Student: The target is the prolyl 4-hydroxylase alpha subunit Fe(2+) 2OG dioxygenase domain-containing protein from Sulfuricaulis.

Target sequence: MGPVKNPESNAGSSLYRIGECRDCDALNAALLARIKLLSQDEIVRRHHYLGGRYENIYLKLESVPELRVILDLATAQAAHLLSRPKQHLRLGWWLNIMQPGDITYPHTHDEGDELLSGVYYIEAPPRSGRLLLMQDAQRAEIEPQAGRFVYFAPDVIHEVTRNESGHPRISIGFNLGPAQA

Starting binder: MADYRKLSPELRRLALAQIEDVLRAAGLADEITAEEYLAEDPTIGDFPGSPDYERRVRRGEIKPFAQ

Predicted structure:
Amino acid sequence: MGPVKNPESNAGSSLYRIGECRDCDALNAALLARIKLLSQDEIVRRHHYLGGRYENIYLKLESVPELRVILDLATAQAAHLLSRPKQHLRLGWWLNIMQPGDITYPHTHDEGDELLSGVYYIEAPPRSGRLLLMQDAQRAEIEPQAGRFVYFAPDVIHEVTRNESGHPRISIGFNLGPAQA
Amino acid sequence: MADYRKLSPELRRLALAQIEDVLRAAGLADEITAEEYLAEDPTIGDFPGSPDYERRVRRGEIKPFAQ
Repeated sequence: MGPVKNPESNAGSSLYRIGECRDCDALNAALLARIKLLSQDEIVRRHHYLGGRYENIYLKLESVPELRVILDLATAQAAHLLSRPKQHLRLGWWLNIMQPGDITYPHTHDEGDELLSGVYYIEAPPRSGRLLLMQDAQRAEIEPQAGRFVYFAPDVIHEVTRNESGHPRISIGFNLGPAQA
Repeated sequence: MADYRKLSPELRRLALAQIEDVLRAAGLADEITAEEYLAEDPTIGDFPGSPDYERRVRRGEIKPFAQ
């Protein structure tokens, strides 16, 4: 079994795959330190304004160089899941910070040529929000966990429930698509 | 894209171990090392807002990612 596998007991297991970054504490701590130091001129773009915040924050990778590890791992795991060489894929990514009380609203990623969507959790306190996936009559709820990847098809509707913890929930969202249209 | 040279030795080692796991699961571990795999360019690390990304989208070379 590879680093990505179906959960054994989840009723919606056909909707997603789980991946892991093992022994991630030092990496996630480095990522958090970088994110805390971000200045406004390091933000390339903000998008998806809902509920009083931008859900997607786009950064220069040079501002968070340790993130390259996660992006390369996501590309490798996605290449395996899709049975494609990584040279056939391109990756787009963004930062999502959910403060206490924030929600990520329901949406899909199927307006382009996306092949796979995913999320990586850098910081996920208890009660900080569950990922809800919905497609047709199927539903799944996934707890965030630092070091976890969740992959799903771009046309799966997804949202994150309210962060009811007292701390930020910090994740990297991403899409994989063909390198050429 | 950031260069792995700027990562601590510990983080670089962790990164290689993660890639080794993926290559093993994919049945590729006897064909390529994690170091060789990471040395191959990832296919186009395009990000919204970069000049190359916007140019390529306008030219129809790639489609914009949805949010």

Tutor: All structures and binding effects here are inferred by computation, not observed.

Student: The binder's A26 rests on target H80, and its I44 grazes target L91. True or false: A26G with I44T would cost some binding.

Tutor: True, binding is predicted to drop, so the starting design remains the running best. G26 hardly reaches H80, and T44 still only grazes L91. Glycine may also loosen the binder's first helix.

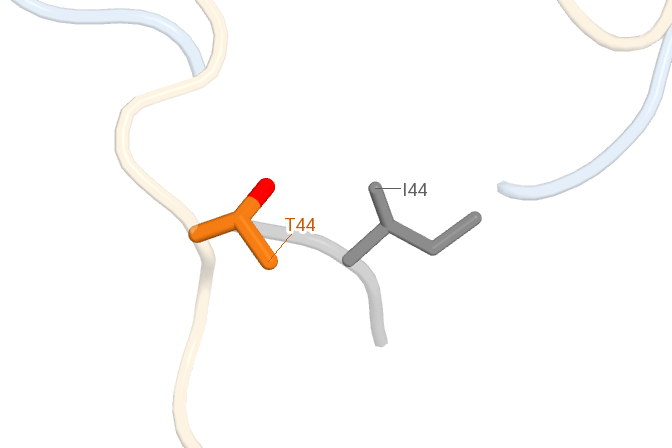
I44T, with the old binder overlaid on the new pose: old side chain gray, new orange, and no target residue (otherwise blue) near enough to draw. The close-ups each come from a single predicted structure, whose polar contacts are dashed; the description keeps to bonds found in a majority of the models.

Student: Next, R5S and Q18N. R5 has no steady contact; Q18 lies against target C21, R22 and L73, hydrogen-bonding to R22's backbone. Is this variant a stronger binder?

Tutor: Yes, it is predicted to be stronger, and becomes the running best. N18 keeps those contacts and S5 makes no steady ones, so the swapped residues' contacts don't explain the gain.

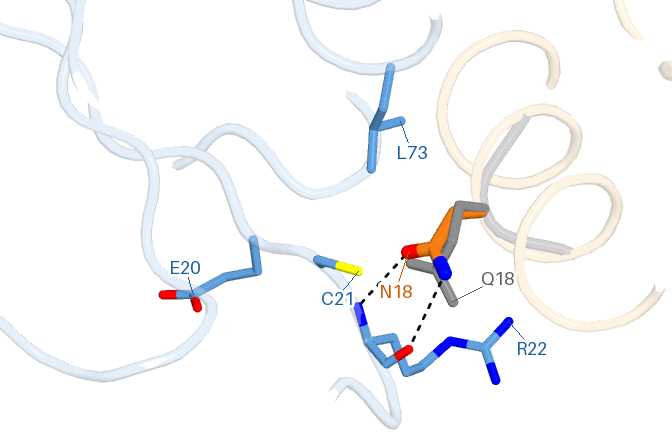
Q18N with target E20, C21, R22 and L73.

Student: L14 touches target L27, and L38 touches target D72. Tell me what L14E with L38W does to affinity.

Tutor: It lowers predicted affinity sharply. W38 hydrogen-bonds to D72, but E14 only skims the target. Trading a hydrophobic contact for an acid near target D23 may hurt, as may tryptophan's bulk.

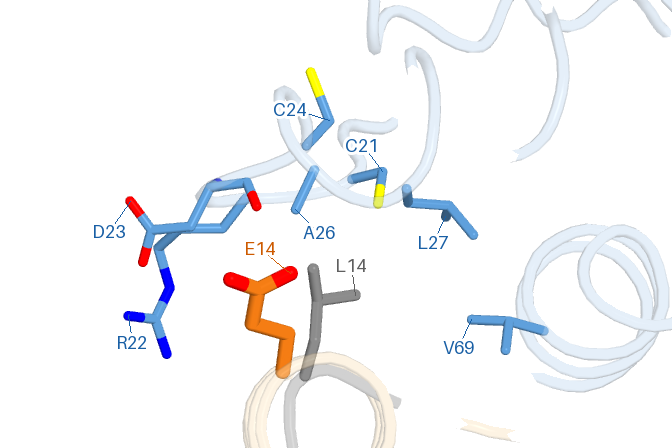
L14E with target C21, R22, D23, C24, A26, L27 and V69.

Student: R59 has no steady target contact. True or false: R59D would weaken binding.

Tutor: False; modelled binding is retained, and the running best stands. D59 also stays off the target, which probably makes the charge reversal harmless.

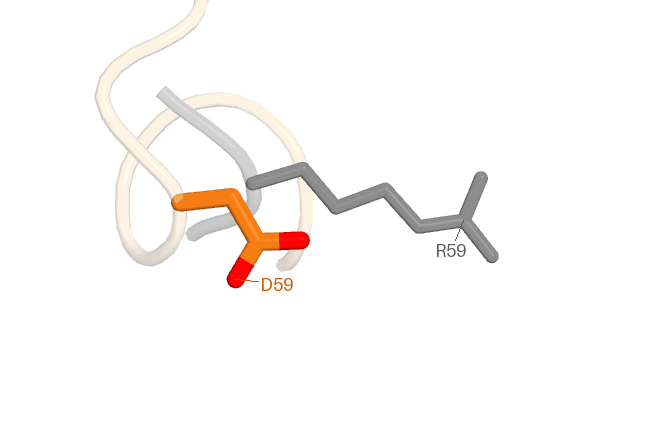
R59D, with no target residue close enough to draw.

Student: N18 bonds to target R22's backbone, D21 forms a salt bridge with R22, and L38 meets target D72. Do N18T, D21Y and L38Y make a stronger binder?

Tutor: No, the prediction is far weaker, with no reliable binding arrangement. Disturbing both partners of R22 is a plausible cause, though Y38 could contribute.

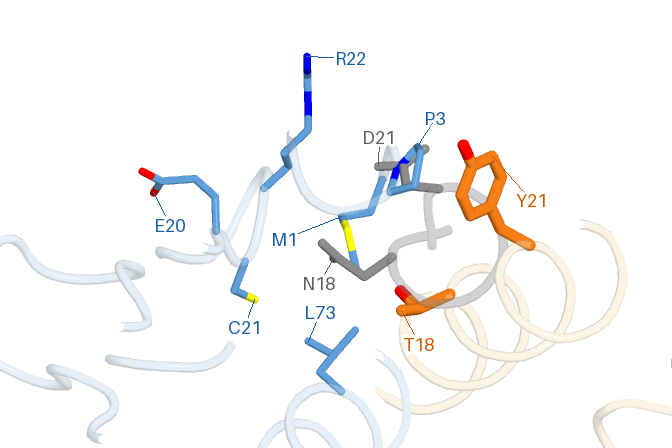
N18T and D21Y with target M1, P3, E20, C21, R22 and L73.

Student: L11 sits against target A26, L27 and E66. What does L11N do to affinity?

Tutor: Predicted affinity is about unchanged, so L11 stays. N11 touches L27 and hydrogen-bonds to its backbone, perhaps offsetting the lost packing.

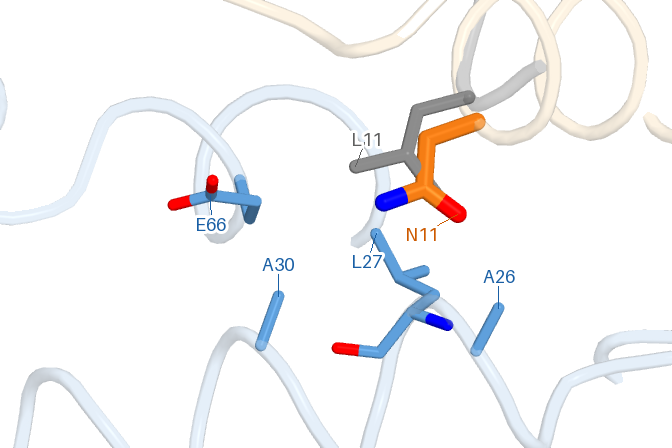
L11N with target A26, L27, A30 and E66.

Student: Y37 contacts target A76 and K86, while F65 nestles among target R90, G92, N175, L176 and G177. True or false: Y37W with F65M would cost binding.

Tutor: False; computed binding holds, though neither swap is kept. W37 additionally reaches target D72 and T75, while M65 loses L176 and G177 but meets target E114. Both remain large and hydrophobic, which may suffice.

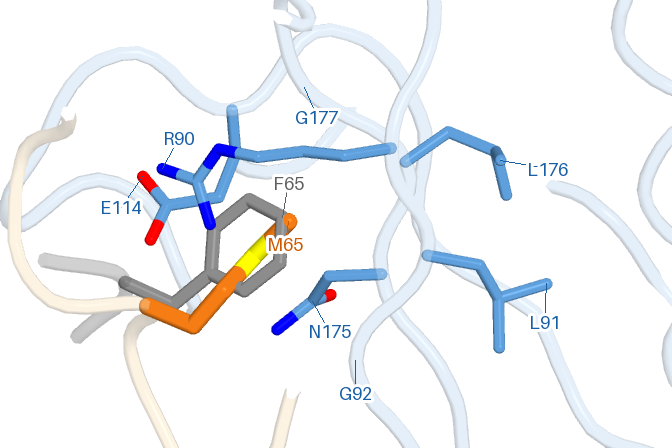
F65M with target R90, L91, G92, E114, N175, L176 and G177.

Student: G45 only brushes target L91. Is the G45D variant a stronger binder?

Tutor: Yes, stronger in the prediction, and it becomes the running best. D45 forms a salt bridge with target R90 and a backbone hydrogen bond with L91. Nearby, binder T43 also bonds to L91's backbone, and binder D41 pairs with target R68. The acid seems to fasten this loop along the target's strand.

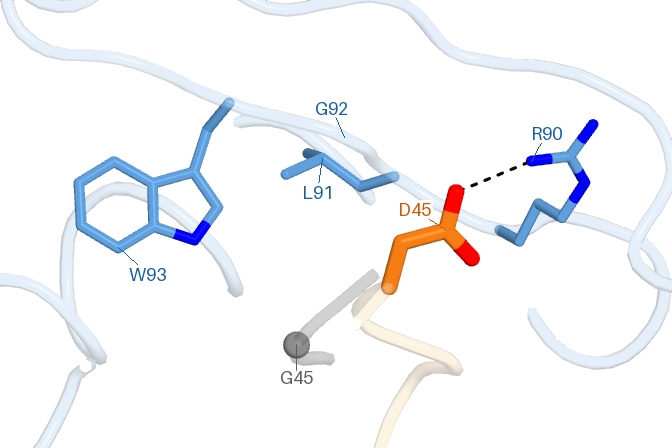
G45D with target R90, L91, G92 and W93.

Student: L14 touches target L27; Q67 touches target H47 and hydrogen-bonds to target Y58. Tell me what L14R with Q67I does to affinity.

Tutor: Lowers it, by prediction. R14 leaves L27 for a hydrogen bond to target D23's backbone, and I67 keeps H47 but cannot bond to Y58. Binder D45 also loses its salt bridge and backbone bond. Either swap could be responsible.

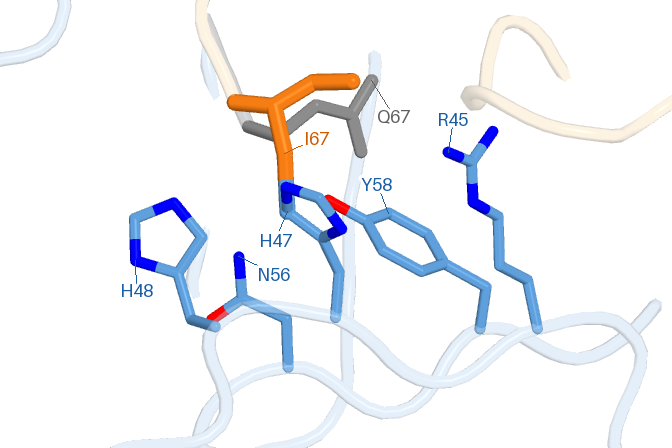
Q67I with target R45, H47, H48, N56 and Y58.

Student: D3 grazes target R68, and G49 grazes target R45. True or false: D3L with G49D would reduce binding.

Tutor: False; predicted binding is similar, and the running best stands. L3 settles against target L61, E62, P65 and R68, while D49 finds no steady partner. The binder shifts and its P48 loses target R45 and Y58, so gains and losses may cancel.

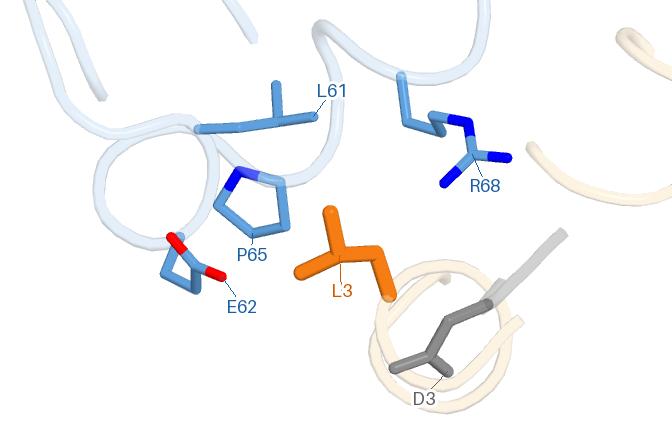
D3L with target L61, E62, P65 and R68.

Student: A26 rests on target H80, and E61 bonds backbone to backbone with target A181. Is A26P with E61D a stronger binder?

Tutor: No, it is expected to bind about as well, and isn't kept. P26 hardly touches H80, suggesting that contact is dispensable. D61 preserves the A181 bond, which needs no particular side-chain group.

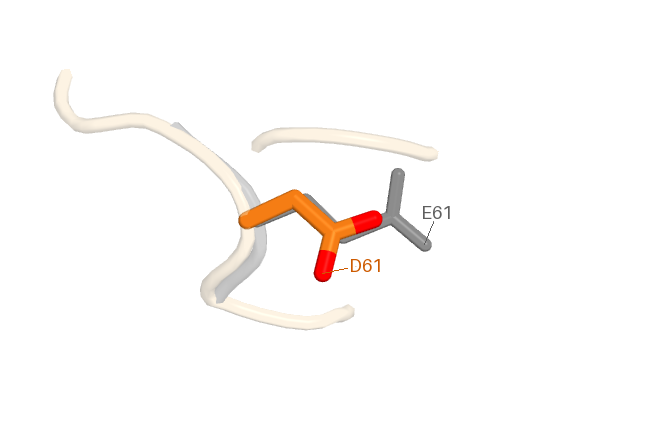
E61D, with no target residue close enough to draw.

Student: A17 lightly touches target R22. How does A17Q affect affinity?

Tutor: It leaves modelled affinity essentially unchanged, so A17 stays. Q17 merely skims target R22 and D23, apparently from the interface's rim.

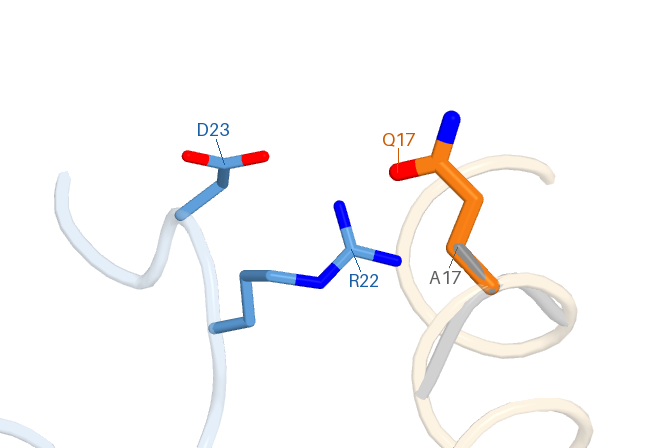
A17Q with target R22 and D23.

Student: I19 lies against target L73. True or false: I19K would cost binding.

Tutor: True, and the predicted loss is large. K19 leaves L73 for target D72 and A76, ending up near the target's positive K86. Binder V22 and L38 lose packing too. Lost hydrophobic contact and charge repulsion probably both contribute.

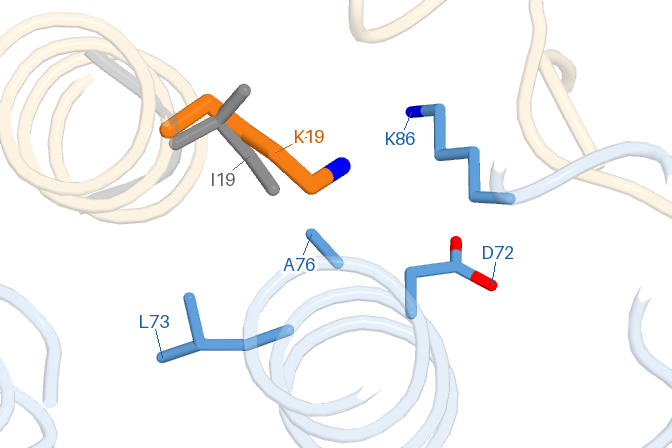
I19K with target D72, L73, A76 and K86.

Student: E40 hydrogen-bonds to target K86 and Q87; F47 lies on target V44, Y58 and K60. Do E40A and F47Q make a stronger binder?

Tutor: No, predicted binding is about equal, and neither is kept. A40 retains only its backbone's bond to K86. Q47 touches target W93 and hydrogen-bonds to the backbone at target L59 and W93, perhaps compensating for the missing ring.

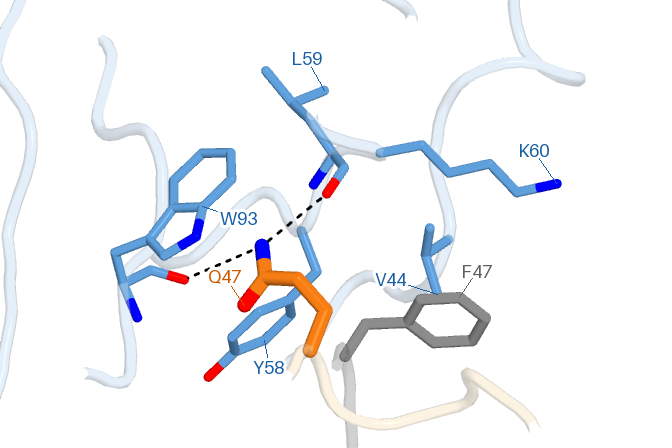
F47Q with target V44, Y58, L59, K60 and W93.

Student: A26 meets target H80, I44 now packs against target R68 and L71, and R56 has no steady contact. Tell me what A26L, I44N and R56A do to affinity.

Tutor: They lower computed affinity. L26 still meets H80 and A56 stays off the target, but N44 only grazes target L89. Losing isoleucine's packing is a likely cause, though it isn't tested alone.

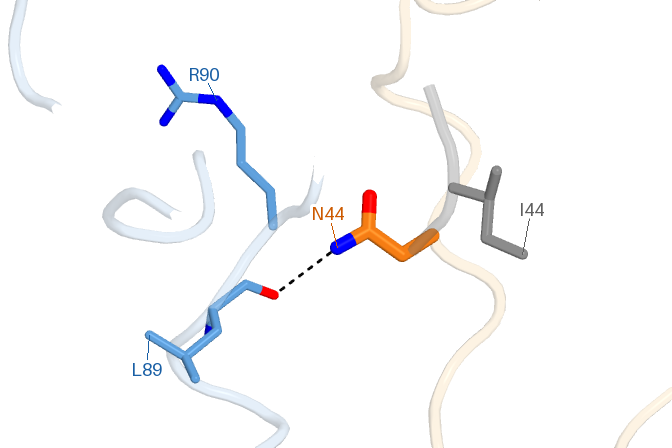
I44N, with the old binder overlaid on the new pose, beside target L89 and R90.

Student: L7 touches target E66, and E61 has its backbone bond to target A181. True or false: L7W with E61F would weaken binding.

Tutor: True, binding is predicted to fall. W7 moves onto target R68 and V69, while F61 trades the A181 bond for contact with target E111. The binder shifts, bringing its D52 near the like-charged target E114. The bulky rings may force a poorer fit.

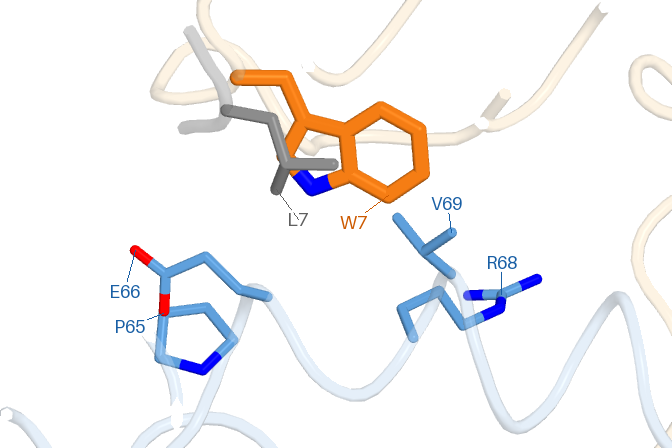
L7W with target P65, E66, R68 and V69.

Student: F47 lies on target V44, Y58 and K60, while S50 and R59 lack steady contacts. Do F47Y, S50N and R59D make a stronger binder?

Tutor: Yes, stronger by prediction, and all are carried forward. Y47 stays on Y58 and hydrogen-bonds to target L59's backbone; N50 and D59 have no steady partners. Binder D46 takes over the salt bridge to target R90 from D45, and binder I44's backbone bonds to target W93. Tyrosine's combination of ring and hydroxyl may help, but the credit can't be separated.

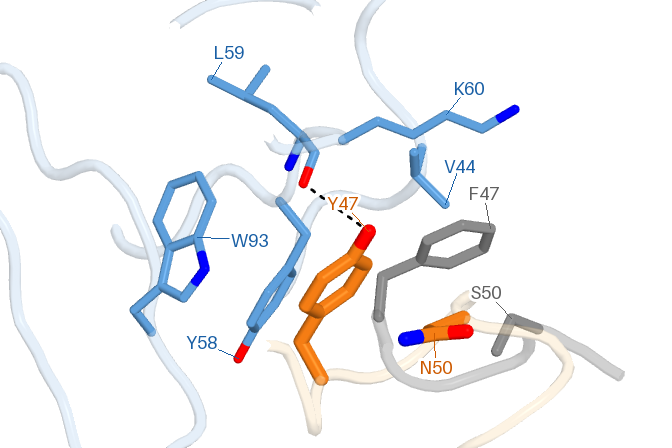
F47Y and S50N with target V44, Y58, L59, K60 and W93.

Student: Which design is best overall?

Tutor: That one, carrying R5S, Q18N, G45D, F47Y, S50N and R59D. It is predicted to bind far better than the start, with a confidently modelled interface.

Final binder: MADYSKLSPELRRLALANIEDVLRAAGLADEITAEEYLAEDPTIDDYPGNPDYERRVRDGEIKPFAQ

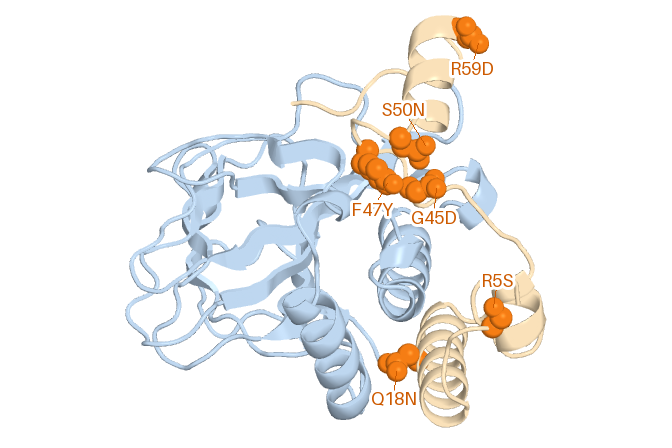
The final complex, target pale blue and binder pale orange, with side chains that differ from the start as orange spheres.

Student: What does this target want from a binder?

Tutor: On the binder's first helix, the predictions favor hydrophobic I19 against target L73, and probably L14 against target L27. An amide at 18 and an acid at 21 suit target R22.

In the binder's middle loop, they favor acids at 45 and 46 near target R90, with backbone bonds to target L91; G45D is the only swap predicted to help on its own. Hydrophobic I44 and a tyrosine at 47, reaching target Y58 and L59, also appear to fit. Binder positions 37 and 65 accept large hydrophobic side chains, while 11, 17 and 59 tolerate the swaps tried.

The clearest thing to avoid is lysine at 19. More tentatively, because those swaps come in groups, the predictions disfavor charges at 14, small polar residues at 44, aromatics at 7, 38 and 61, and changing both partners of target R22 together.